Nanobody variants against Globicatella thiamine diphosphokinase

The starting design was a 125-residue nanobody that sat against loops and strands of its target, thiamine diphosphokinase from Globicatella, using all three CDRs and part of the framework. Structures and binding outcomes here are predictions from a modeled interface, not measurements.

Target sequence: MAKVIICAGGPNPALDHLRIKEEDILIGVDHGAYRLIKAGFTLTHAFGDFDSVSASELVFIEENTQTLHRYPSEKDDTDLQLALLYVLEHYSQYETIAIYGALGGGGRVDHFLANIWLVLEPRFENIVEKLHFIETQHQARFYQPGHHQLLNPSQAKYLSIISLTPVSSWQIKGAKYNLPATDFKTPTALISNEFITNRPTIELSFTKGMISVLWVQDDH

Starting nanobody sequence: QVQLQESGGGLVQPGGSLRLSCAASGFTVEDYFMSWVRQAPGEGREWVSYISEIGPYTYYADSVKGRFTIARDNVKNTLYLLMDSLKSDDTAVYYCARFLTPNSSSNSYDDAWVWGQGTQVTVSS

In silico complex, binder last:
Amino acid sequence: MAKVIICAGGPNPALDHLRIKEEDILIGVDHGAYRLIKAGFTLTHAFGDFDSVSASELVFIEENTQTLHRYPSEKDDTDLQLALLYVLEHYSQYETIAIYGALGGGGRVDHFLANIWLVLEPRFENIVEKLHFIETQHQARFYQPGHHQLLNPSQAKYLSIISLTPVSSWQIKGAKYNLPATDFKTPTALISNEFITNRPTIELSFTKGMISVLWVQDDH
Amino acid sequence: QVQLQESGGGLVQPGGSLRLSCAASGFTVEDYFMSWVRQAPGEGREWVSYISEIGPYTYYADSVKGRFTIARDNVKNTLYLLMDSLKSDDTAVYYCARFLTPNSSSNSYDDAWVWGQGTQVTVSS
Repeated sequence: MAKVIICAGGPNPALDHLRIKEEDILIGVDHGAYRLIKAGFTLTHAFGDFDSVSASELVFIEENTQTLHRYPSEKDDTDLQLALLYVLEHYSQYETIAIYGALGGGGRVDHFLANIWLVLEPRFENIVEKLHFIETQHQARFYQPGHHQLLNPSQAKYLSIISLTPVSSWQIKGAKYNLPATDFKTPTALISNEFITNRPTIELSFTKGMISVLWVQDDH
Repeated sequence: QVQLQESGGGLVQPGGSLRLSCAASGFTVEDYFMSWVRQAPGEGREWVSYISEIGPYTYYADSVKGRFTIARDNVKNTLYLLMDSLKSDDTAVYYCARFLTPNSSSNSYDDAWVWGQGTQVTVSS
């Protein structure tokens, strides 16, 4: 199964352990396109206005990208949103959309908020649970109502479970701090939970709402 | 078809060593969160070790830390558990398991995993 991999334009994307298979779809957004190509990758698509790259950088991107999608800077959707809409429209055989450089440190808080909130847009509802934001200090995934098993593949110190909406019957089992099925009338942040030593997963369930989960490192 | 086949168990004296193998078919071991789980007679399942599909991250239960090593061979598509300094408390059936992601709708902890048949390890003087 192919992965979709997107590097957005935010600073310091965590590309060190990025592995690309031949079937994977590699996408650069704005300056993220240049960063991927500089790291030795060939892109399937590049999206953006590219106003922040030099003329030589743009030629470099064009030469190492199968399809370039260029837009004016004055538009309703962000370049990341446009890339995601393109993926929804043109691809169907992927389990994960990994997004680098969208939530990272040193970047703008308004971009961080905008990127988190895109998961609330109805047009993205079919990919919400496939989104995986990956940064040096944290990773984020998003969950719709149901029963979920959460792993700790990066051995993060903390697991923060944060609702983006009111949530019904929110339950957490198998964690350091468990939650019996509880209704929350407002978005609520249950931060700094932990995995326990004799159990590889934490169970998360709820019947209405949307919950974000952040794996947070503690080694900086 | 996804299958896991364990081998390499047997009878060994305390202080001895074994290497367990888990041959995988129908998927690539490198792409999945993989684990070793053991069950002693009359006891529940104990998570012994796991290895993540990202980075070099491994986990070991305190009871085996420093004695056991999990590894994978991507050419042979095989997961290993290298067991050294074996103790009588290590006697159990050892299972290889692969996590079912992201499509698990299971309400059961065990149903979130694909299990092998198990291999018996007996440590006896």

Numbering is sequential along each chain, with no antibody scheme. In CDR1, E30 formed a salt bridge with target R19, D31 paired with target R19 and K21, and F33 lay against target L151 and P153. In CDR2, S52, I54, Y57 and T58 lined the target loop from P153 to Q155, while Y50 and framework W47 rested on target P200. In CDR3, F99, N107, A112 and W113 together covered target H147, Q149, L151 and P200. Each round was built on, and compared with, the best design up to that point, called the parent sequence.

Round 1. S52->Y + E53->D sent computed binding sharply down. Binder S52 had nestled against target P153 and hydrogen-bonded to its backbone, whereas binder E53 had only grazed the target. The variant could not be placed reliably. A tyrosine ring may have been too large for the serine's space, but neither replacement was tested alone, and both were dropped.

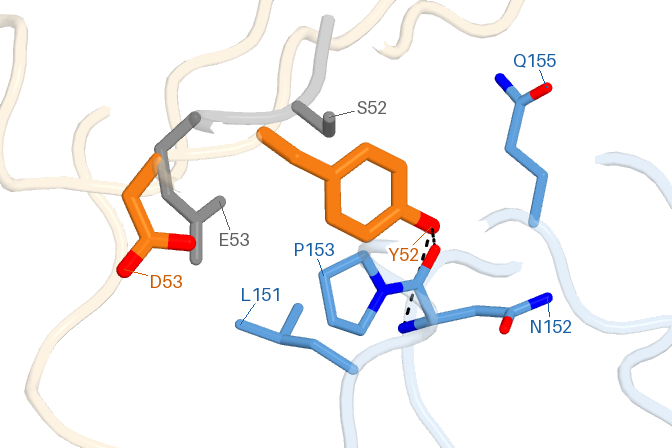
S52->Y + E53->D beside target L151, N152, P153 and Q155, with old side chains in gray, new ones in orange and target residues in blue. Here and below, any dashes link polar atoms that lie close in one sampled model; the discussion ignores those that don't recur across predictions.

Round 2. S104->G was predicted to boost binding. The serine, in CDR3, had made no lasting contact, but the glycine formed a backbone-to-backbone hydrogen bond with target L151. Binder Y109 also settled against target H147, although binder D31 lost its salt bridge to target R19. Glycine allows backbone shapes that other residues disfavor, which may have let the loop fit more closely. G104 entered the parent sequence.

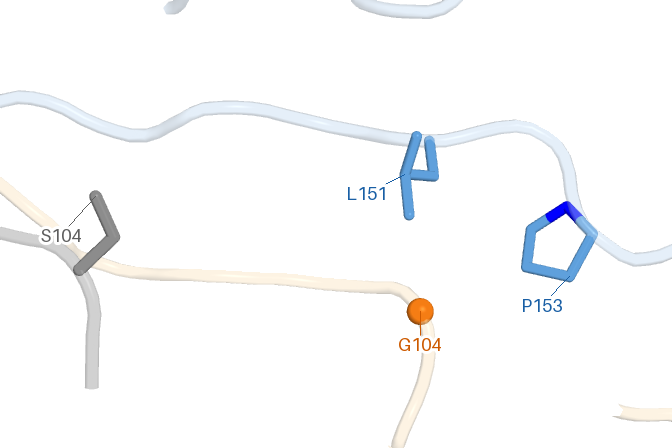
S104->G near target L151 and P153, with the old binder overlaid on the new pose.

Round 3. Y59->V left computed binding about level. The CDR2 tyrosine had hydrogen-bonded to both the backbone and side chain of target N198, while valine merely brushed target Q155. New hydrogen bonds joined binder Y50 to target Q155 and the backbone of binder D62 to target N198, and binder W113 came off target P200. These gains and losses may have offset each other. The parent sequence kept Y59.

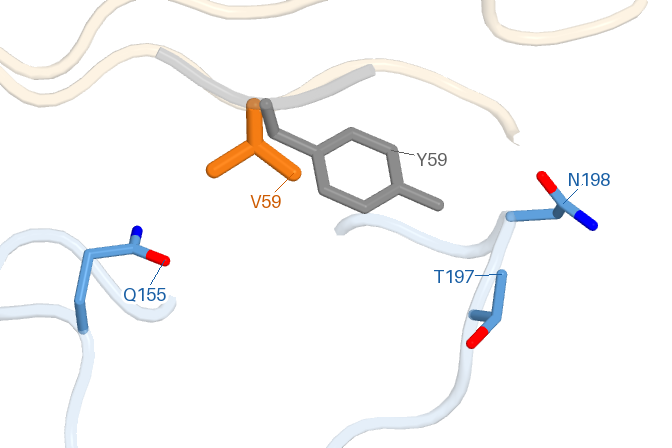
Y59->V with target Q155, T197 and N198.

Round 4. With E30->D + F99->P, computed binding went up substantially. Binder E30 had by then no steady partner, but the shorter aspartate lay against target R19 and formed a salt bridge with it. In CDR3, proline kept the phenylalanine's contact with target L151 and gave up the one with Q149. Elsewhere in CDR1, T28 met target K21 and D31 gained packing and a salt bridge with target K3. Better charge pairing, a stiffer CDR3 base or both could account for the gain. The two replacements were carried forward together.

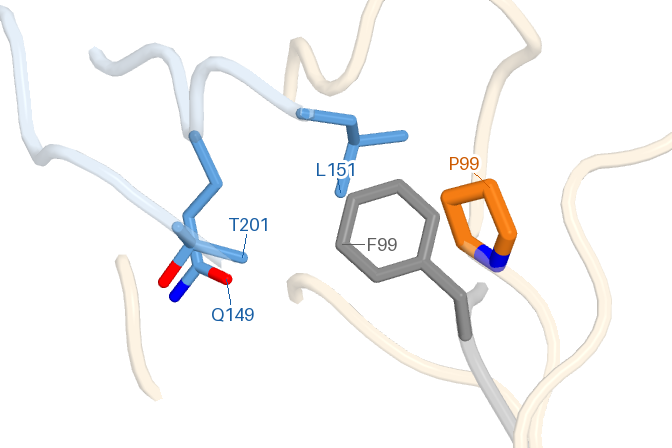
F99->P with target Q149, L151 and T201.

Round 5. W113->F was predicted to be harmless, with no clear benefit. Both rings lay against target L151, and binder S105 picked up a hydrogen bond to target E129. The smaller aromatic side chain apparently covered the leucine about as well as tryptophan did. The replacement was not adopted.

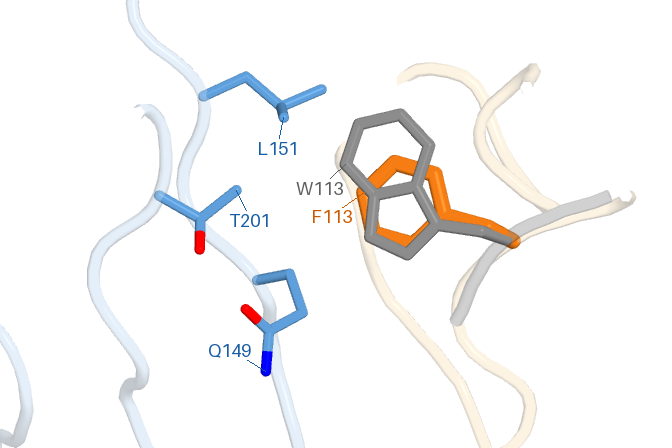
W113->F beside target Q149, L151 and T201.

Round 6. Y109->E made little difference to computed binding. This CDR3 tyrosine had spread across target H147, Q149 and E203, with hydrogen bonds to target S205 and the L204 backbone. Glutamate still touched target E203, bringing like charges together, but also formed a salt bridge with target K173. That attraction may have compensated for the repulsion and the missing ring. Y109 stayed in the parent sequence.

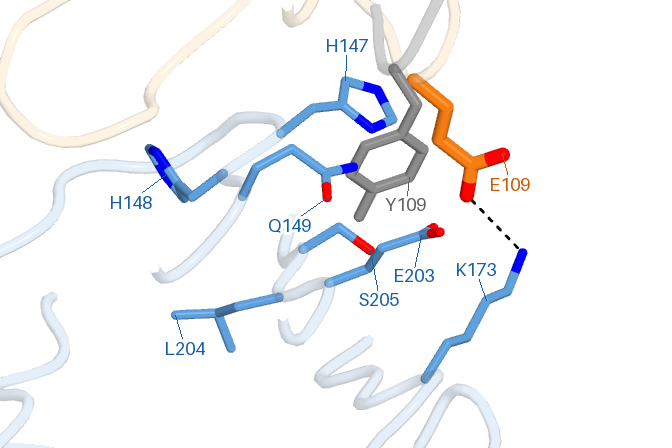
Y109->E among target H147, Q149, K173, E203, L204 and S205.

Round 7. N107->H was predicted to diminish binding. The asparagine had only skimmed target H147, whereas histidine hydrogen-bonded to target E129 and the backbones of P145 and H147. However, binder Y109 lost its contacts with target E203 and L204, and binder Y57 left target P153. The new bonds seem to have come at the expense of the fit elsewhere, and N107 was retained.

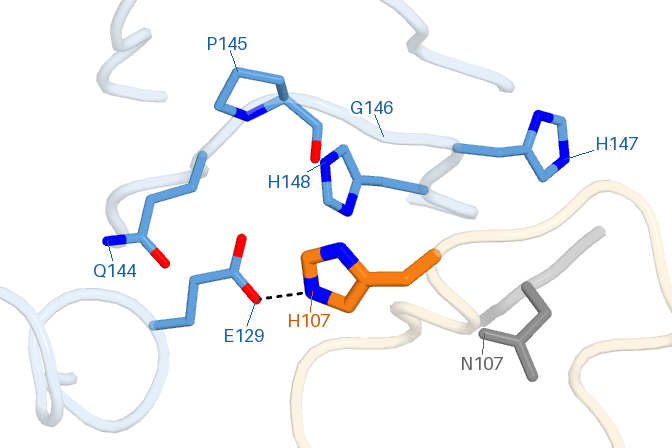
N107->H with target E129 and the stretch from Q144 to H148.

Round 8. G55->I brought a large fall in computed binding. The CDR2 glycine had sat just within reach of target H17 and R19. Isoleucine leaned on H17, but target R19 lost its packing with binder D30 and its hydrogen bond to the backbone of binder E53, and binder I54 came away from target P153. A bulky, branched residue probably reshaped or displaced the loop. The parent sequence was unchanged.

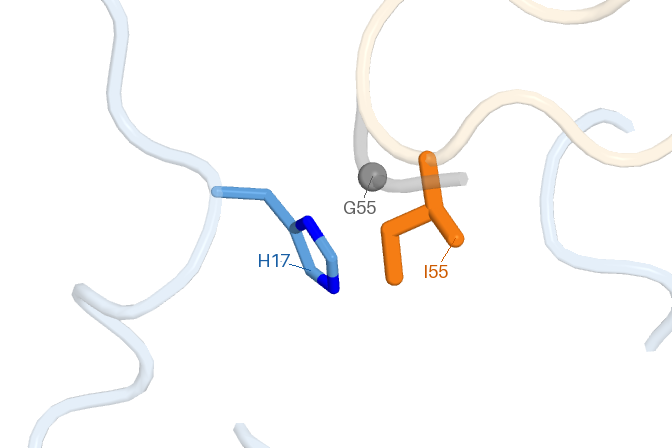
G55->I next to target H17.

Round 9. N103->D was predicted to be very harmful. In CDR3, N103 had lain against target R141 and Y143, hydrogen-bonded to the backbone of target E129, and bonded to Y143 through its own backbone. No dependable pose emerged for the variant. Aspartate has nearly the same shape but carries a charge and lacks the amide's hydrogen-bond donor, which suggests that the neutral amide mattered. It was not kept.

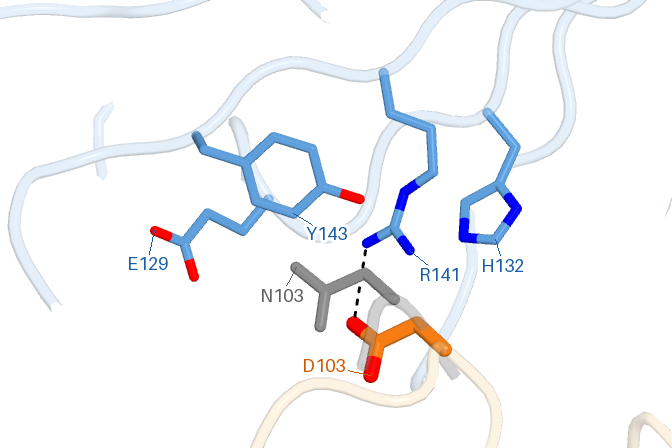
N103->D with target E129, H132, R141 and Y143.

Round 10. After Y109->D, computed binding went down. The tyrosine's broad contact with the target strands shrank to a faint touch on target H147, and binder Y57 slipped off target P153. Unlike glutamate in round 6, aspartate made no salt bridge to target K173, perhaps because it is one methylene shorter. The tyrosine remained.

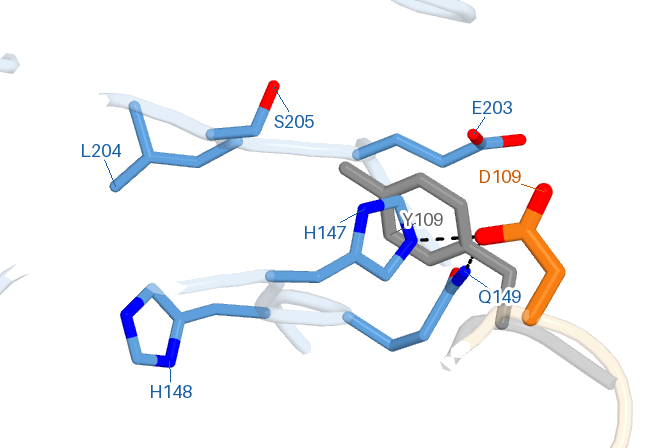
Y109->D beside target H147 to Q149 and E203 to S205.

Round 11. N103->Y was predicted to diminish binding greatly. Tyrosine lay against target E129, K130 and R141 and kept the backbone bond to target Y143, but the hydrogen bond to the E129 backbone disappeared. Binder D31, I54 and Y57 lost packing on target K3, H132 and P153, respectively. New contacts from binder D30, P102 and S105 evidently did not compensate, and the ring may have shifted the nanobody's seating. The parent sequence kept N103.

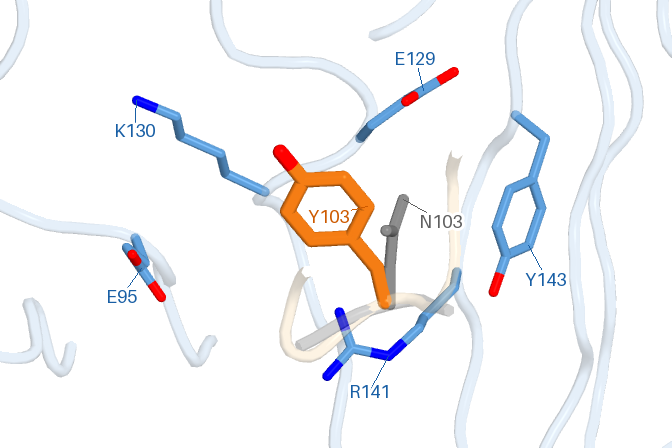
N103->Y among target E95, E129, K130, R141 and Y143.

Round 12. Y57->A + S105->R lowered computed binding. In CDR2, alanine touched target Q155 where the tyrosine had covered P153 and S154. In CDR3, arginine traded the serine's hydrogen bond to target H148 for packing there, a salt bridge with target E129 and bonds to the target backbone at Q144 and P145. CDR1 meanwhile lost packing on target K3, R19 and K21, despite a new salt bridge to K21. Either replacement could have been responsible, and neither was carried forward.

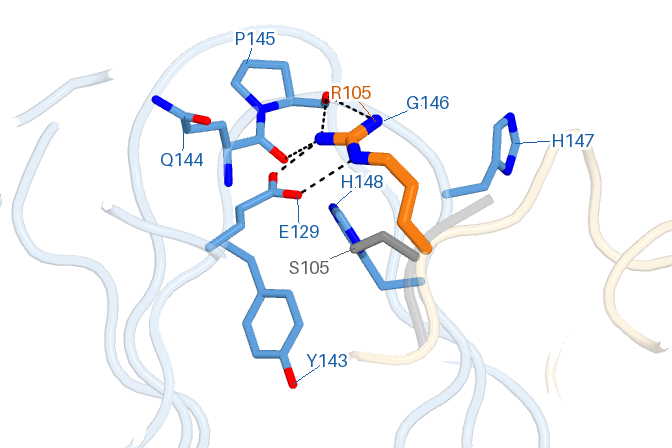
S105->R with target E129 and the stretch from Y143 to H148.

Round 13. S105->N + Y109->S was predicted to be severely harmful. Binder S105 had hydrogen-bonded to target H148, and binder Y109 had spanned the strand residues nearby. The variant's position was too uncertain for new contacts to be read. Losing the ring without compensation would be consistent with round 10, but the asparagine may also have contributed. Both were discarded.

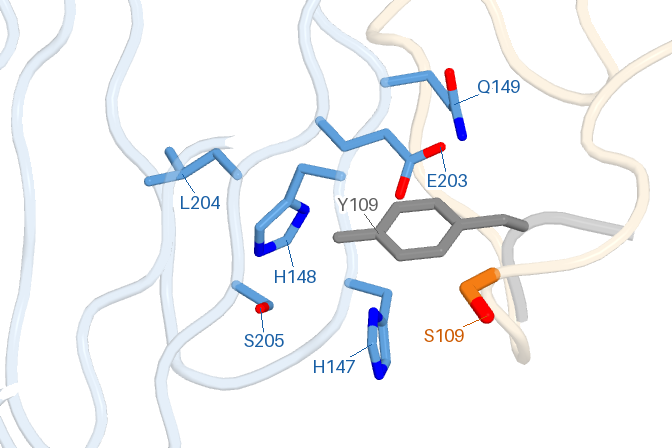
Y109->S near target H147 to Q149 and E203 to S205.

Round 14. With P102->Q, computed binding went down. Glutamine preserved the proline's packing on target E95 and added hydrogen bonds to target E95 and T96, while binder T28, D30 and D31 lost packing on target K21, R19 and K3. Proline's rigidity may have been worth more than the added bonds, possibly by positioning the neighboring binder N103. P102 was retained.

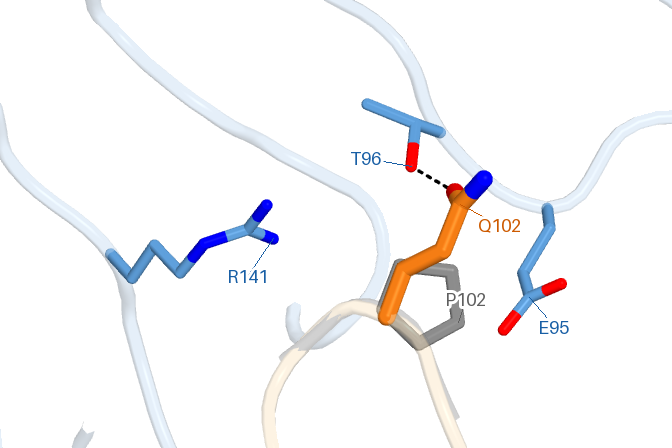
P102->Q beside target E95, T96 and R141.

Round 15. Y59->E was predicted to be helpful. The tyrosine's hydrogen bond to target N198 was lost, and glutamate made only glancing contact with target Q155. Elsewhere, binder W47 met target N198, binder Y50 bonded to target Q155, and binder D30 gained a salt bridge with target K21, though CDR1 lost some packing. Glutamate's own contacts do not explain the gain. Valine in round 3, on an earlier parent sequence, had also allowed the Y50 bond, so removing the ring may not be the whole reason. E59 joined the parent sequence.

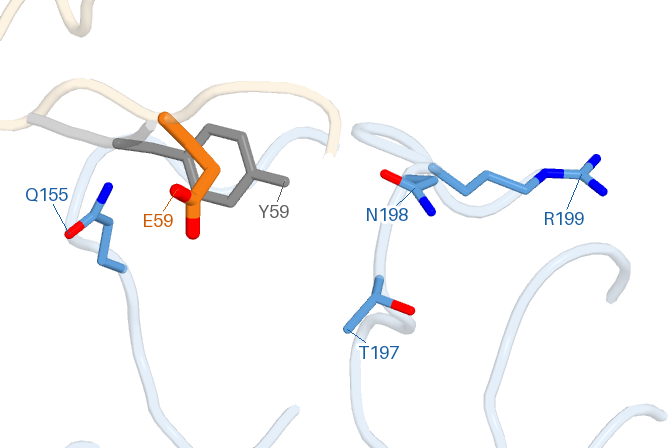
Y59->E with target Q155, T197, N198 and R199.

Round 16. N103->R drove computed binding far down. Arginine hardly reached target E129 and reproduced none of the asparagine's contacts with target R141 and Y143. Binder G104, S105 and S106 also lost their hydrogen bonds to target Q149, H148 and H147. A long, positive side chain probably fitted poorly near target R141 and pulled this part of CDR3 off the strand. The replacement was dropped.

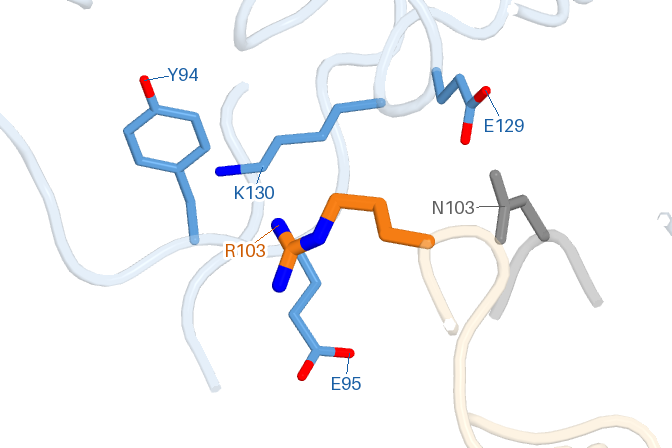
N103->R near target Y94, E95, E129 and K130, with the old binder overlaid on the new pose.

The best design overall came from round 15 and carried E30->D + Y59->E + F99->P + S104->G. Its computed binding was far above that of the starting design, and its interface was modeled with confidence.

Final nanobody sequence: QVQLQESGGGLVQPGGSLRLSCAASGFTVDDYFMSWVRQAPGEGREWVSYISEIGPYTEYADSVKGRFTIARDNVKNTLYLLMDSLKSDDTAVYYCARPLTPNGSSNSYDDAWVWGQGTQVTVSS

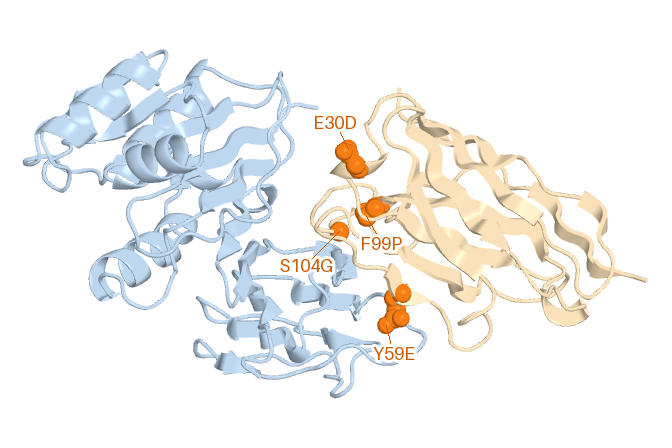
The whole final complex, with the target in pale blue, the binder in pale orange and side chains that differ from the start as orange spheres.

Against this target, the predictions favor a CDR3 that runs closely along the target strand from H147 to Q149. Binder position 103 was especially demanding, preferring asparagine between target E129, R141 and Y143 to an acidic, aromatic or basic substitute. Around it, the favored loop has proline at 102, glycine at 104 and small polar residues from 105 to 107, with G104 and S106 bonding backbone to backbone with the strand. Binder position 109 accepts tyrosine or a glutamate that reaches target K173, and 113 accepts tryptophan or phenylalanine over target L151.

Outside that stretch, the predictions favor aspartates at binder 30 and 31 facing target K3, R19 and K21, although D30 was tested only together with P99. They also favor glutamate at binder 59, and the best model keeps binder F33, W47, Y50, I54 and Y57 against the target loops around P153 and P200. They argue against bulk at binder 55 and possibly 52, against aspartate at 109, and against larger side chains that add local hydrogen bonds while loosening contacts elsewhere.